The target is a YlxP-like protein from the bacterium Bhargavaea; the sequence shown may be only one domain of it. The binder is a minibinder of 92 residues.

Target sequence: MIVAAECEFFLYDTHSLKEKRAILQRMLTRARQQFNVSIAETDHQDLWQRAGITLAAASSSGTVAEREIDRVLNFLMSHSGWEMTSSKKYHL

Starting binder sequence: MKELKLEELEVSAKYKKKKGILSVKVKLGEFTATEIQKADEKNLKDSIIAGIATALKVLAEKNKDIKFPETFEEYVEVAKEAYEKAKIEVVD

Predicted complex (target, then binder):
Amino acid sequence: MIVAAECEFFLYDTHSLKEKRAILQRMLTRARQQFNVSIAETDHQDLWQRAGITLAAASSSGTVAEREIDRVLNFLMSHSGWEMTSSKKYHL
Amino acid sequence: MKELKLEELEVSAKYKKKKGILSVKVKLGEFTATEIQKADEKNLKDSIIAGIATALKVLAEKNKDIKFPETFEEYVEVAKEAYEKAKIEVVD
Repeated sequence: MIVAAECEFFLYDTHSLKEKRAILQRMLTRARQQFNVSIAETDHQDLWQRAGITLAAASSSGTVAEREIDRVLNFLMSHSGWEMTSSKKYHL
Repeated sequence: MKELKLEELEVSAKYKKKKGILSVKVKLGEFTATEIQKADEKNLKDSIIAGIATALKVLAEKNKDIKFPETFEEYVEVAKEAYEKAKIEVVD
């Protein structure tokens, strides 16, 4: 079972792609270290105030995979430098 | 617009059993996307498929002249096909 999410973030105070990429690298690296998840920036890569992120978790149980996705989403939303503006889940 | 061809994808995966770390690499021409995740060995197949799907989405942003899938469900179906041809290495 694979549960995935596509989500979008608005970055309040970035003024360059370099600042955005530093935030993304930090947040994505921490997510990879803490959770069993594949995660990457997959949209808006050339925009400094927006980021599209895809995450996917695999488990024998869809409930376990979805819980892992929810934990990663909560972790990402805990960062005050951006705000989640949309998300979509996939149960595969 | 050129359609994505499965035979043009080079897919490899390396799983480090003792650390529980999976690396998935997808290459299309001169572009490469690498996805690193923690994964349980019991879920390795689906974790590789999830990694391929995420990597394909990263490649899609880099290759806007190639028609990639539109939905994440479609990315996972392509990833399942790519998995069957992937070079998979499991190490201690």

The site is mostly the target's strands. Ile2, Ala4, Ala56, Tyr90 and Leu92 offer nonpolar surface, while Glu6 and Asp43 add negative charge. Around them lie the polar Ser38 and Thr54, a short helical stretch at Arg32 to Gln34, and loops that include Asn36 and Ser60. The starting binder meets this surface with strand 3, the loop after it and two helices.

Everything below, shapes and outcomes alike, comes from computed models judged at the interface, not from measurements. Whether any of these designs really binds is unknown. Each step changes the current lead, the best design so far.

Step 1: Ile36, Gln37 and Phe72

What happens when Ile36→Val and Gln37→Asp in the binder's strand 3 are combined with Phe72→Tyr in helix 2? The triple mutant is far inferior by the score, and the starting design remains the current lead. There, Gln37 rests against the target's Val37 and Ser38, and Phe72 covers Ala4, Thr54, Tyr90 and Leu92. The model finds no trustworthy placement for the variant, so its contacts cannot be read and no single mutation can be blamed.

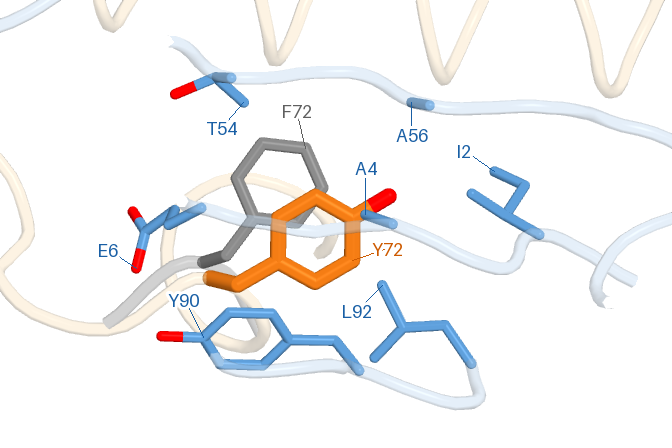
Phe72→Tyr, with the variant laid onto the earlier design's pose, near the target's Ala4, Thr54, Tyr90 and Leu92; old side chain gray, new one orange, target residues blue. Each close-up shows one of several predicted models, with close polar atoms joined by dashes; the text counts only contacts that most of the models share.

Step 2: Glu35, Asn43 and Phe72

Can the binder take Glu35→Met in strand 3, Asn43→Val in the loop and Phe72→Ala in helix 2 together? Predicted affinity is essentially unchanged, so the current lead stays. Met35 now rests on the target's Ala40. Val43 keeps touching Ala58 and Ser59 but loses the side-chain hydrogen bond to the backbone of Ser60. Ala72 reaches only Tyr90 and Leu92. Gains and losses may offset one another, but the step cannot separate them.

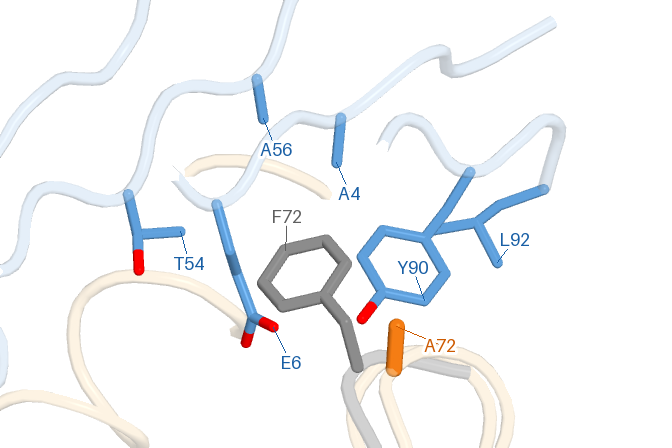
Phe72→Ala beside the target's Ala4, Thr54, Tyr90 and Leu92.

Step 3: Asn43

What does the single loop mutation Asn43→Ser do? It is superior by the score and becomes the current lead. Asn43 hydrogen-bonds to the backbone of the target's Ser60; Ser43 bonds instead to the backbone of Ala58, still touching Ala58 and Ser59. Nearby, the binder's Asp40 gains a hydrogen bond to the target's Asn36. A smaller polar side chain probably suits this spot.

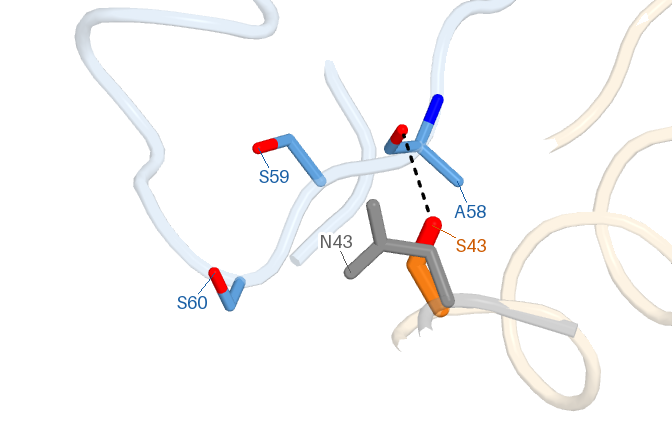
Asn43→Ser beside the target's Ala58, Ser59 and Ser60.

Step 4: Phe31, Glu61 and Glu73

How does the binder respond to Phe31→Val in strand 3, Glu61→Lys in helix 1 and Glu73→Lys in helix 2? The trio is predicted to bind better and is carried forward as the current lead. Glu61 sits near the target's Asp43, negative beside negative; Lys61 forms a salt bridge with it. That charge reversal is a plausible source of the gain, but it is not tested alone. Lys73 keeps Leu92 and loses Tyr90, residue 31 has no lasting contact either way, and Ser43 loses its hold on Ala58.

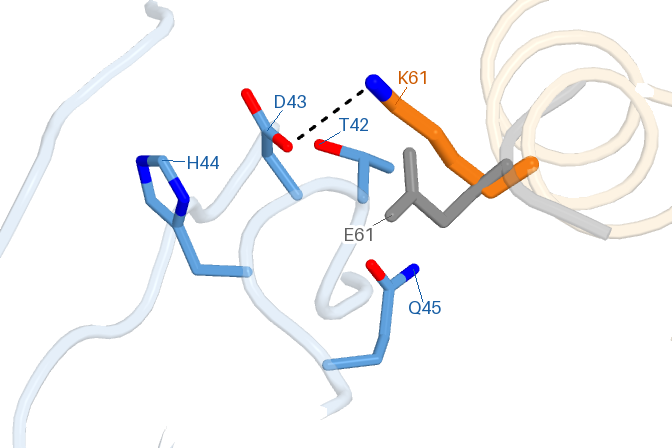
Glu61→Lys beside the target's Thr42, Asp43 and Gln45.

Step 5: Phe72

Does Phe72→Ala, now alone in helix 2, suit the current lead? It is expected to reduce affinity greatly, and the mutation is dropped. Phe72 spans the target's Ala4, Thr54, Tyr90 and Leu92, whereas Ala72 touches only the last two, and Lys73 also loses Leu92. The lost nonpolar contact is a likely reason, though step 2 shows that alanine can be tolerated in other company.

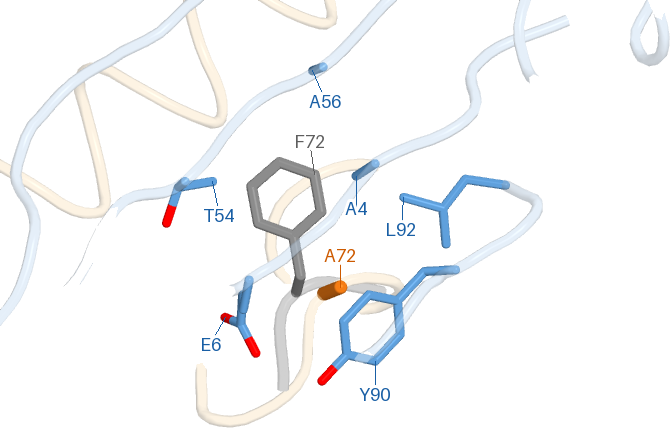
Phe72→Ala in the updated design, beside the target's Ala4, Thr54, Tyr90 and Leu92.

Step 6: Ile36

What if Ile36→Val is made alone in strand 3? By the score it is on a par with the current lead, which stays in place. Ile36 only grazes the target's Arg32 and Val37, and Val36 only grazes Arg32. With so little contact to begin with, trimming one nonpolar side chain to another probably matters little.

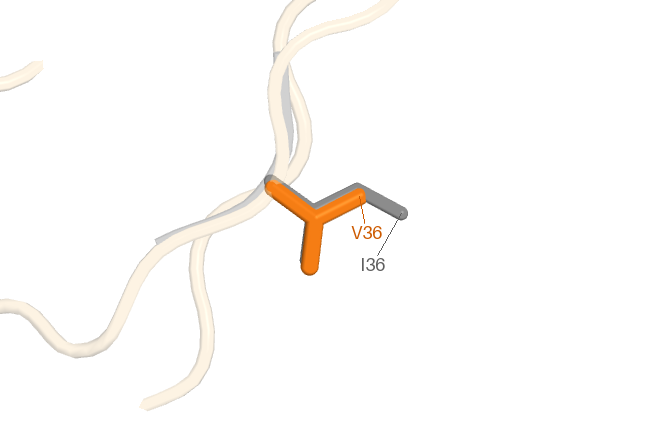
Ile36→Val on the binder's strand 3, with no target residue close enough to be drawn.

Step 7: Thr54

Is Thr54→Ser in the binder's helix 1 a harmless swap? It is predicted to bind far worse, so the current lead keeps Thr54. Yet the listed contact is the same: both side chains hydrogen-bond to the target's Ser38. The contacts therefore do not explain the drop. Serine is smaller and less nonpolar, which may be what counts here.

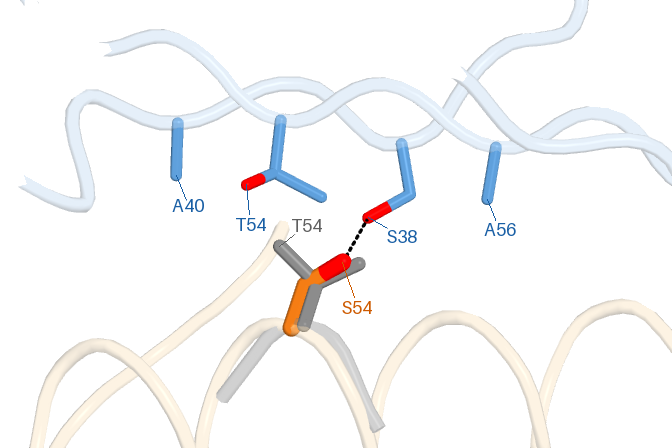
Thr54→Ser beside the target's Ser38, Ala40, Thr54 and Ala56.

Step 8: Lys57

Can a nonpolar side chain replace a charged one in helix 1, through Lys57→Leu? Predicted affinity is much lower, and the current lead is kept. Lys57 forms a salt bridge with the target's Glu6 and a hydrogen bond with the target's Thr54. Leu57 still rests on Thr42 and Thr54 but can make neither polar bond. Losing the positive charge opposite Glu6 is the likely cause, although contacts from Lys38 and Lys61 weaken too.

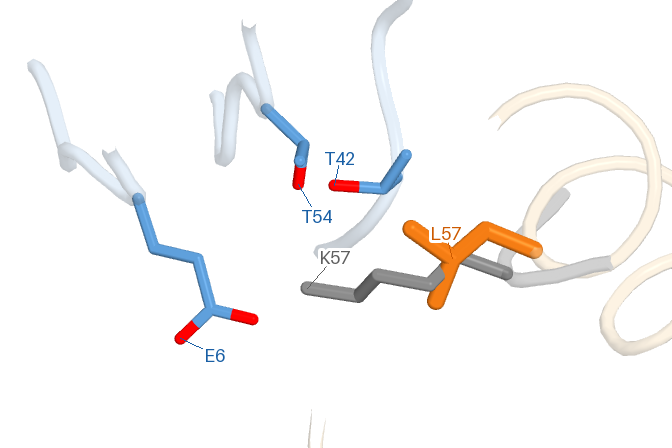
Lys57→Leu beside the target's Glu6, Thr42 and Thr54.

Step 9: Asp46

How much does the side chain at the start of helix 1 matter, judged by Asp46→Gly? The mutation leaves predicted affinity about level, and the current lead does not change. Asp46 hydrogen-bonds to the backbone of the target's Met1 and rests on Ile2; Gly46 merely brushes Ile2 and Ala58. The bond is lost without a clear penalty, which suggests it contributes little in this model.

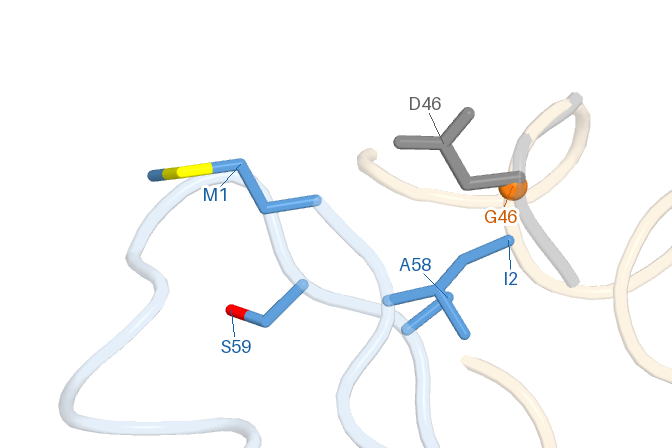
Asp46→Gly beside the target's Met1, Ile2 and Ala58.

Step 10: Gln37, Ser43 and Glu81

What follows from Gln37→Asp in strand 3, Ser43→Asn in the loop and Glu81→Lys in helix 2? Together they are far inferior by the score and are set aside. Asp37 touches the target's Val37 and Ser38 just as Gln37 does. Asn43 regains Ala58 and the hydrogen bond to the backbone of Ser60, while residue 81 makes no lasting contact in either form. The contacts do not explain the fall. Asn43 was already the weaker choice in step 3, but the blame cannot be divided here.

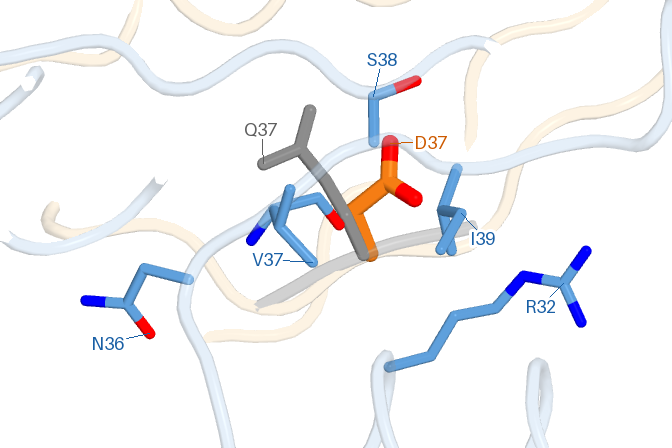
Gln37→Asp beside the target's Asn36, Val37 and Ser38.

Step 11: Ile49

Does helix 1 need the full size of isoleucine, or will Ile49→Val do? Valine is predicted to bind about equally well, so the current lead stands. Both side chains rest on the target's Ile2. A slightly smaller nonpolar group probably preserves enough of that contact.

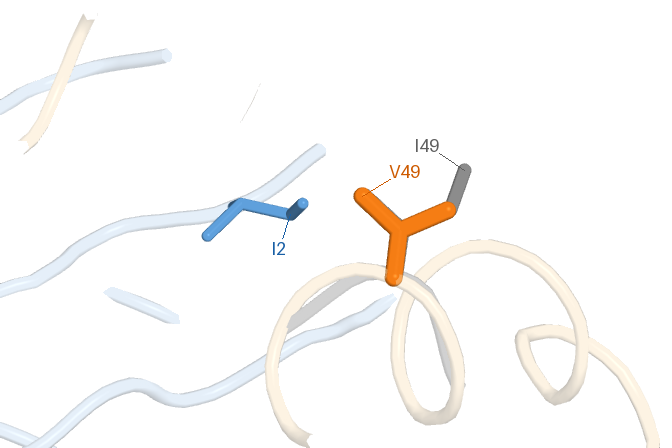
Ile49→Val beside the target's Ile2.

Step 12: Val58

What if a polar side chain enters helix 1 through Val58→Asn? This is expected to reduce affinity strongly, and valine is retained in the current lead. Val58 only skims the target's Ala40, Glu41 and Thr42; Asn58 skims Glu41, Thr42 and Gln45. Such light contacts do not account for so large a loss. Asparagine's polarity may be unwelcome at this position, but that is a tentative reading.

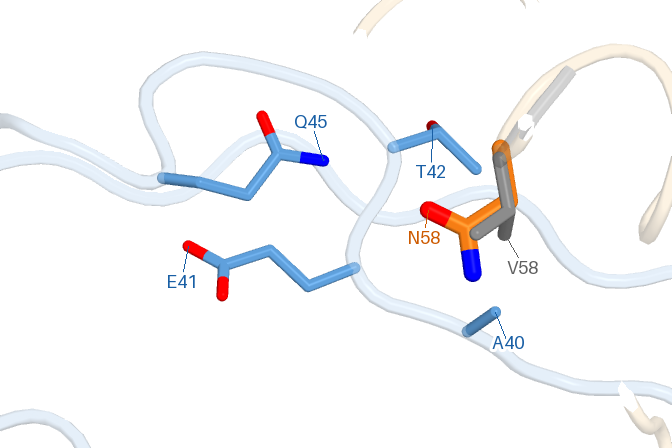
Val58→Asn beside the target's Ala40, Glu41, Thr42 and Gln45.

Step 13: Ser43

Would a large aromatic side chain use the loop better, as in Ser43→Trp? It is inferior by the score, and the current lead keeps Ser43. Trp43 actually gains contact, touching the target's Ala58, Ser59 and Ser60 and hydrogen-bonding to the backbone of Ala58, where Ser43 rests only on Ser59. Meanwhile, Asp40 loses its hydrogen bond to Asn36. Tryptophan's bulk may disturb the loop more than its added contact repays.

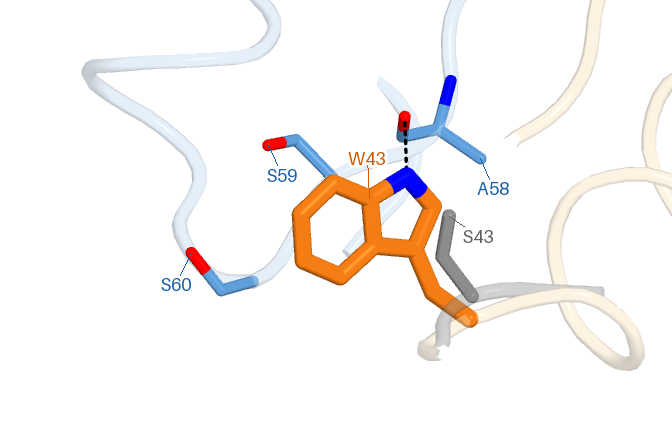
Ser43→Trp beside the target's Ala58, Ser59 and Ser60.

Step 14: Thr54

What does a larger, fully nonpolar side chain do in helix 1, with Thr54→Ile? Its predicted affinity is higher, and it becomes the current lead. Thr54 offers a hydrogen bond to the target's Ser38. Ile54 gives that up and rests on Ser38, Thr54, Leu55 and Ala56. The broader nonpolar contact probably outweighs the lost bond, which also fits the poor result for the smaller serine.

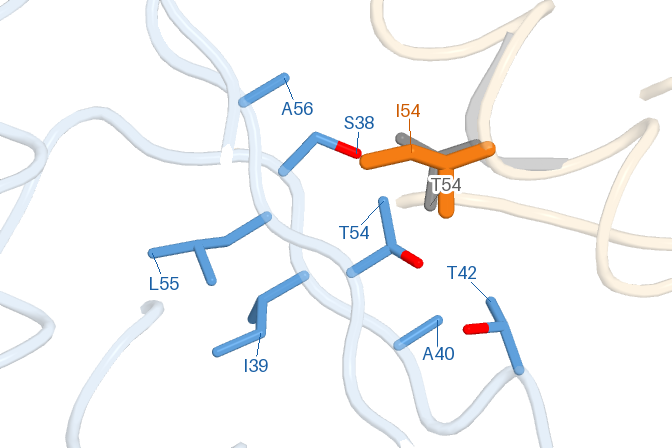
Thr54→Ile beside the target's Ser38, Thr54, Leu55 and Ala56.

Step 15: Lys38, Asp40 and Phe72

Can Lys38→Arg in strand 3, Asp40→Pro in the loop and Phe72→Asn in helix 2 be made together? The result is roughly equal by the score, and the current lead remains. Arg38 loses the hydrogen bond to the backbone of the target's Gln33 but adds contact with Phe35. Pro40 touches Asn36 without bonding to it. Asn72 hydrogen-bonds to Glu6 and keeps only Leu92 of the old nonpolar contacts. New contacts may compensate for lost ones, but the separate effects stay hidden.

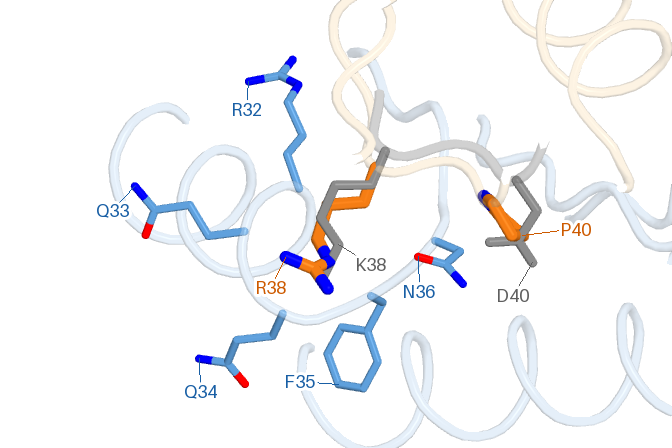
Lys38→Arg and Asp40→Pro beside the target's Gln33, Phe35 and Asn36.

Step 16: Glu41

Does reversing a charge in the loop, by Glu41→Lys, change anything? Predicted affinity barely moves, and the current lead is unchanged. Neither side chain makes a lasting contact with the target, so there is probably no nearby partner for the new charge to help or harm.

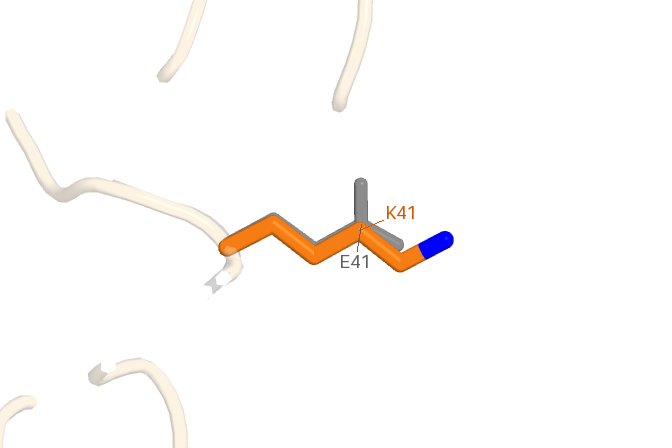
Glu41→Lys in the binder's loop, with no target residue close enough to be drawn.

Step 17: Phe72

Must helix 2 carry an aromatic ring, or can Phe72→Leu replace it? Leucine is predicted to bind about as well, without displacing the current lead. Leu72 touches the target's Glu6, Thr54 and Tyr90, giving up Ala4 and Leu92. A sizeable nonpolar side chain may be enough here, even without the ring.

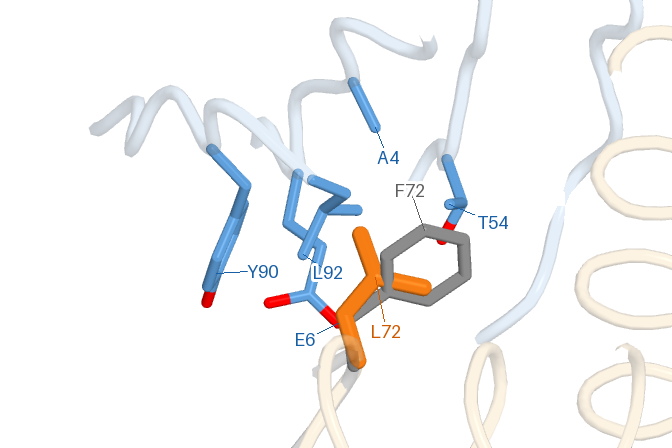
Phe72→Leu beside the target's Ala4, Glu6, Thr54, Tyr90 and Leu92.

The best design

The overall best is the lead set at step 14. It carries Phe31→Val, Asn43→Ser, Thr54→Ile, Glu61→Lys and Glu73→Lys, and is far superior to the starting design by the score.

Final binder sequence: MKELKLEELEVSAKYKKKKGILSVKVKLGEVTATEIQKADEKSLKDSIIAGIAIALKVLAKKNKDIKFPETFKEYVEVAKEAYEKAKIEVVD

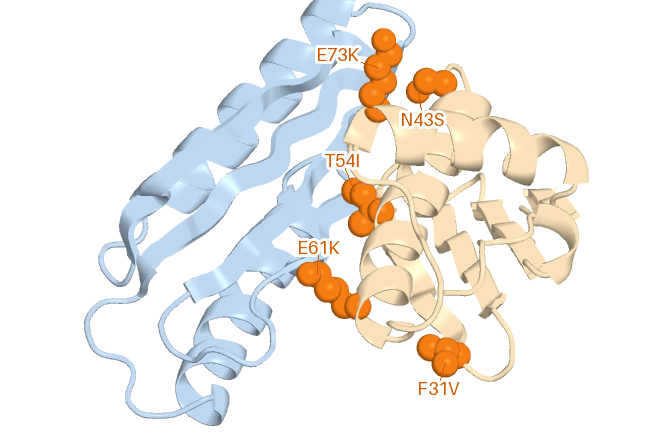
The whole final complex, target pale blue and binder pale orange, with the side chains that differ from the start as orange spheres.

What this target wants from a binder

The predictions favor a helix 1 that combines nonpolar bulk with positive charge. Position 54 does best with isoleucine, over the target's Ser38, Thr54, Leu55 and Ala56, and worst with serine. Position 57 wants lysine opposite Glu6; leucine is a poor substitute. Lysine at 61 faces Asp43 sensibly, though its benefit is seen only alongside two other mutations. Position 58 favors valine over asparagine, for reasons the contacts leave unclear.

In the loop, position 43 favors small, polar serine. Asparagine is weaker when compared directly, and tryptophan shows that more contact need not mean better predicted binding.

In helix 2, position 72 favors a sizeable nonpolar side chain near Tyr90 and Leu92. Phenylalanine and leucine perform alike, and alanine alone is costly, but alanine and asparagine both pass in combinations, so this rule is not strict.

Position 37 is best left as glutamine for now: aspartate appears in two much weaker combinations but is never tested alone. Positions 36, 41, 46 and 49 tolerate the single changes tried, so they offer room for variation rather than an obvious route to stronger predicted binding.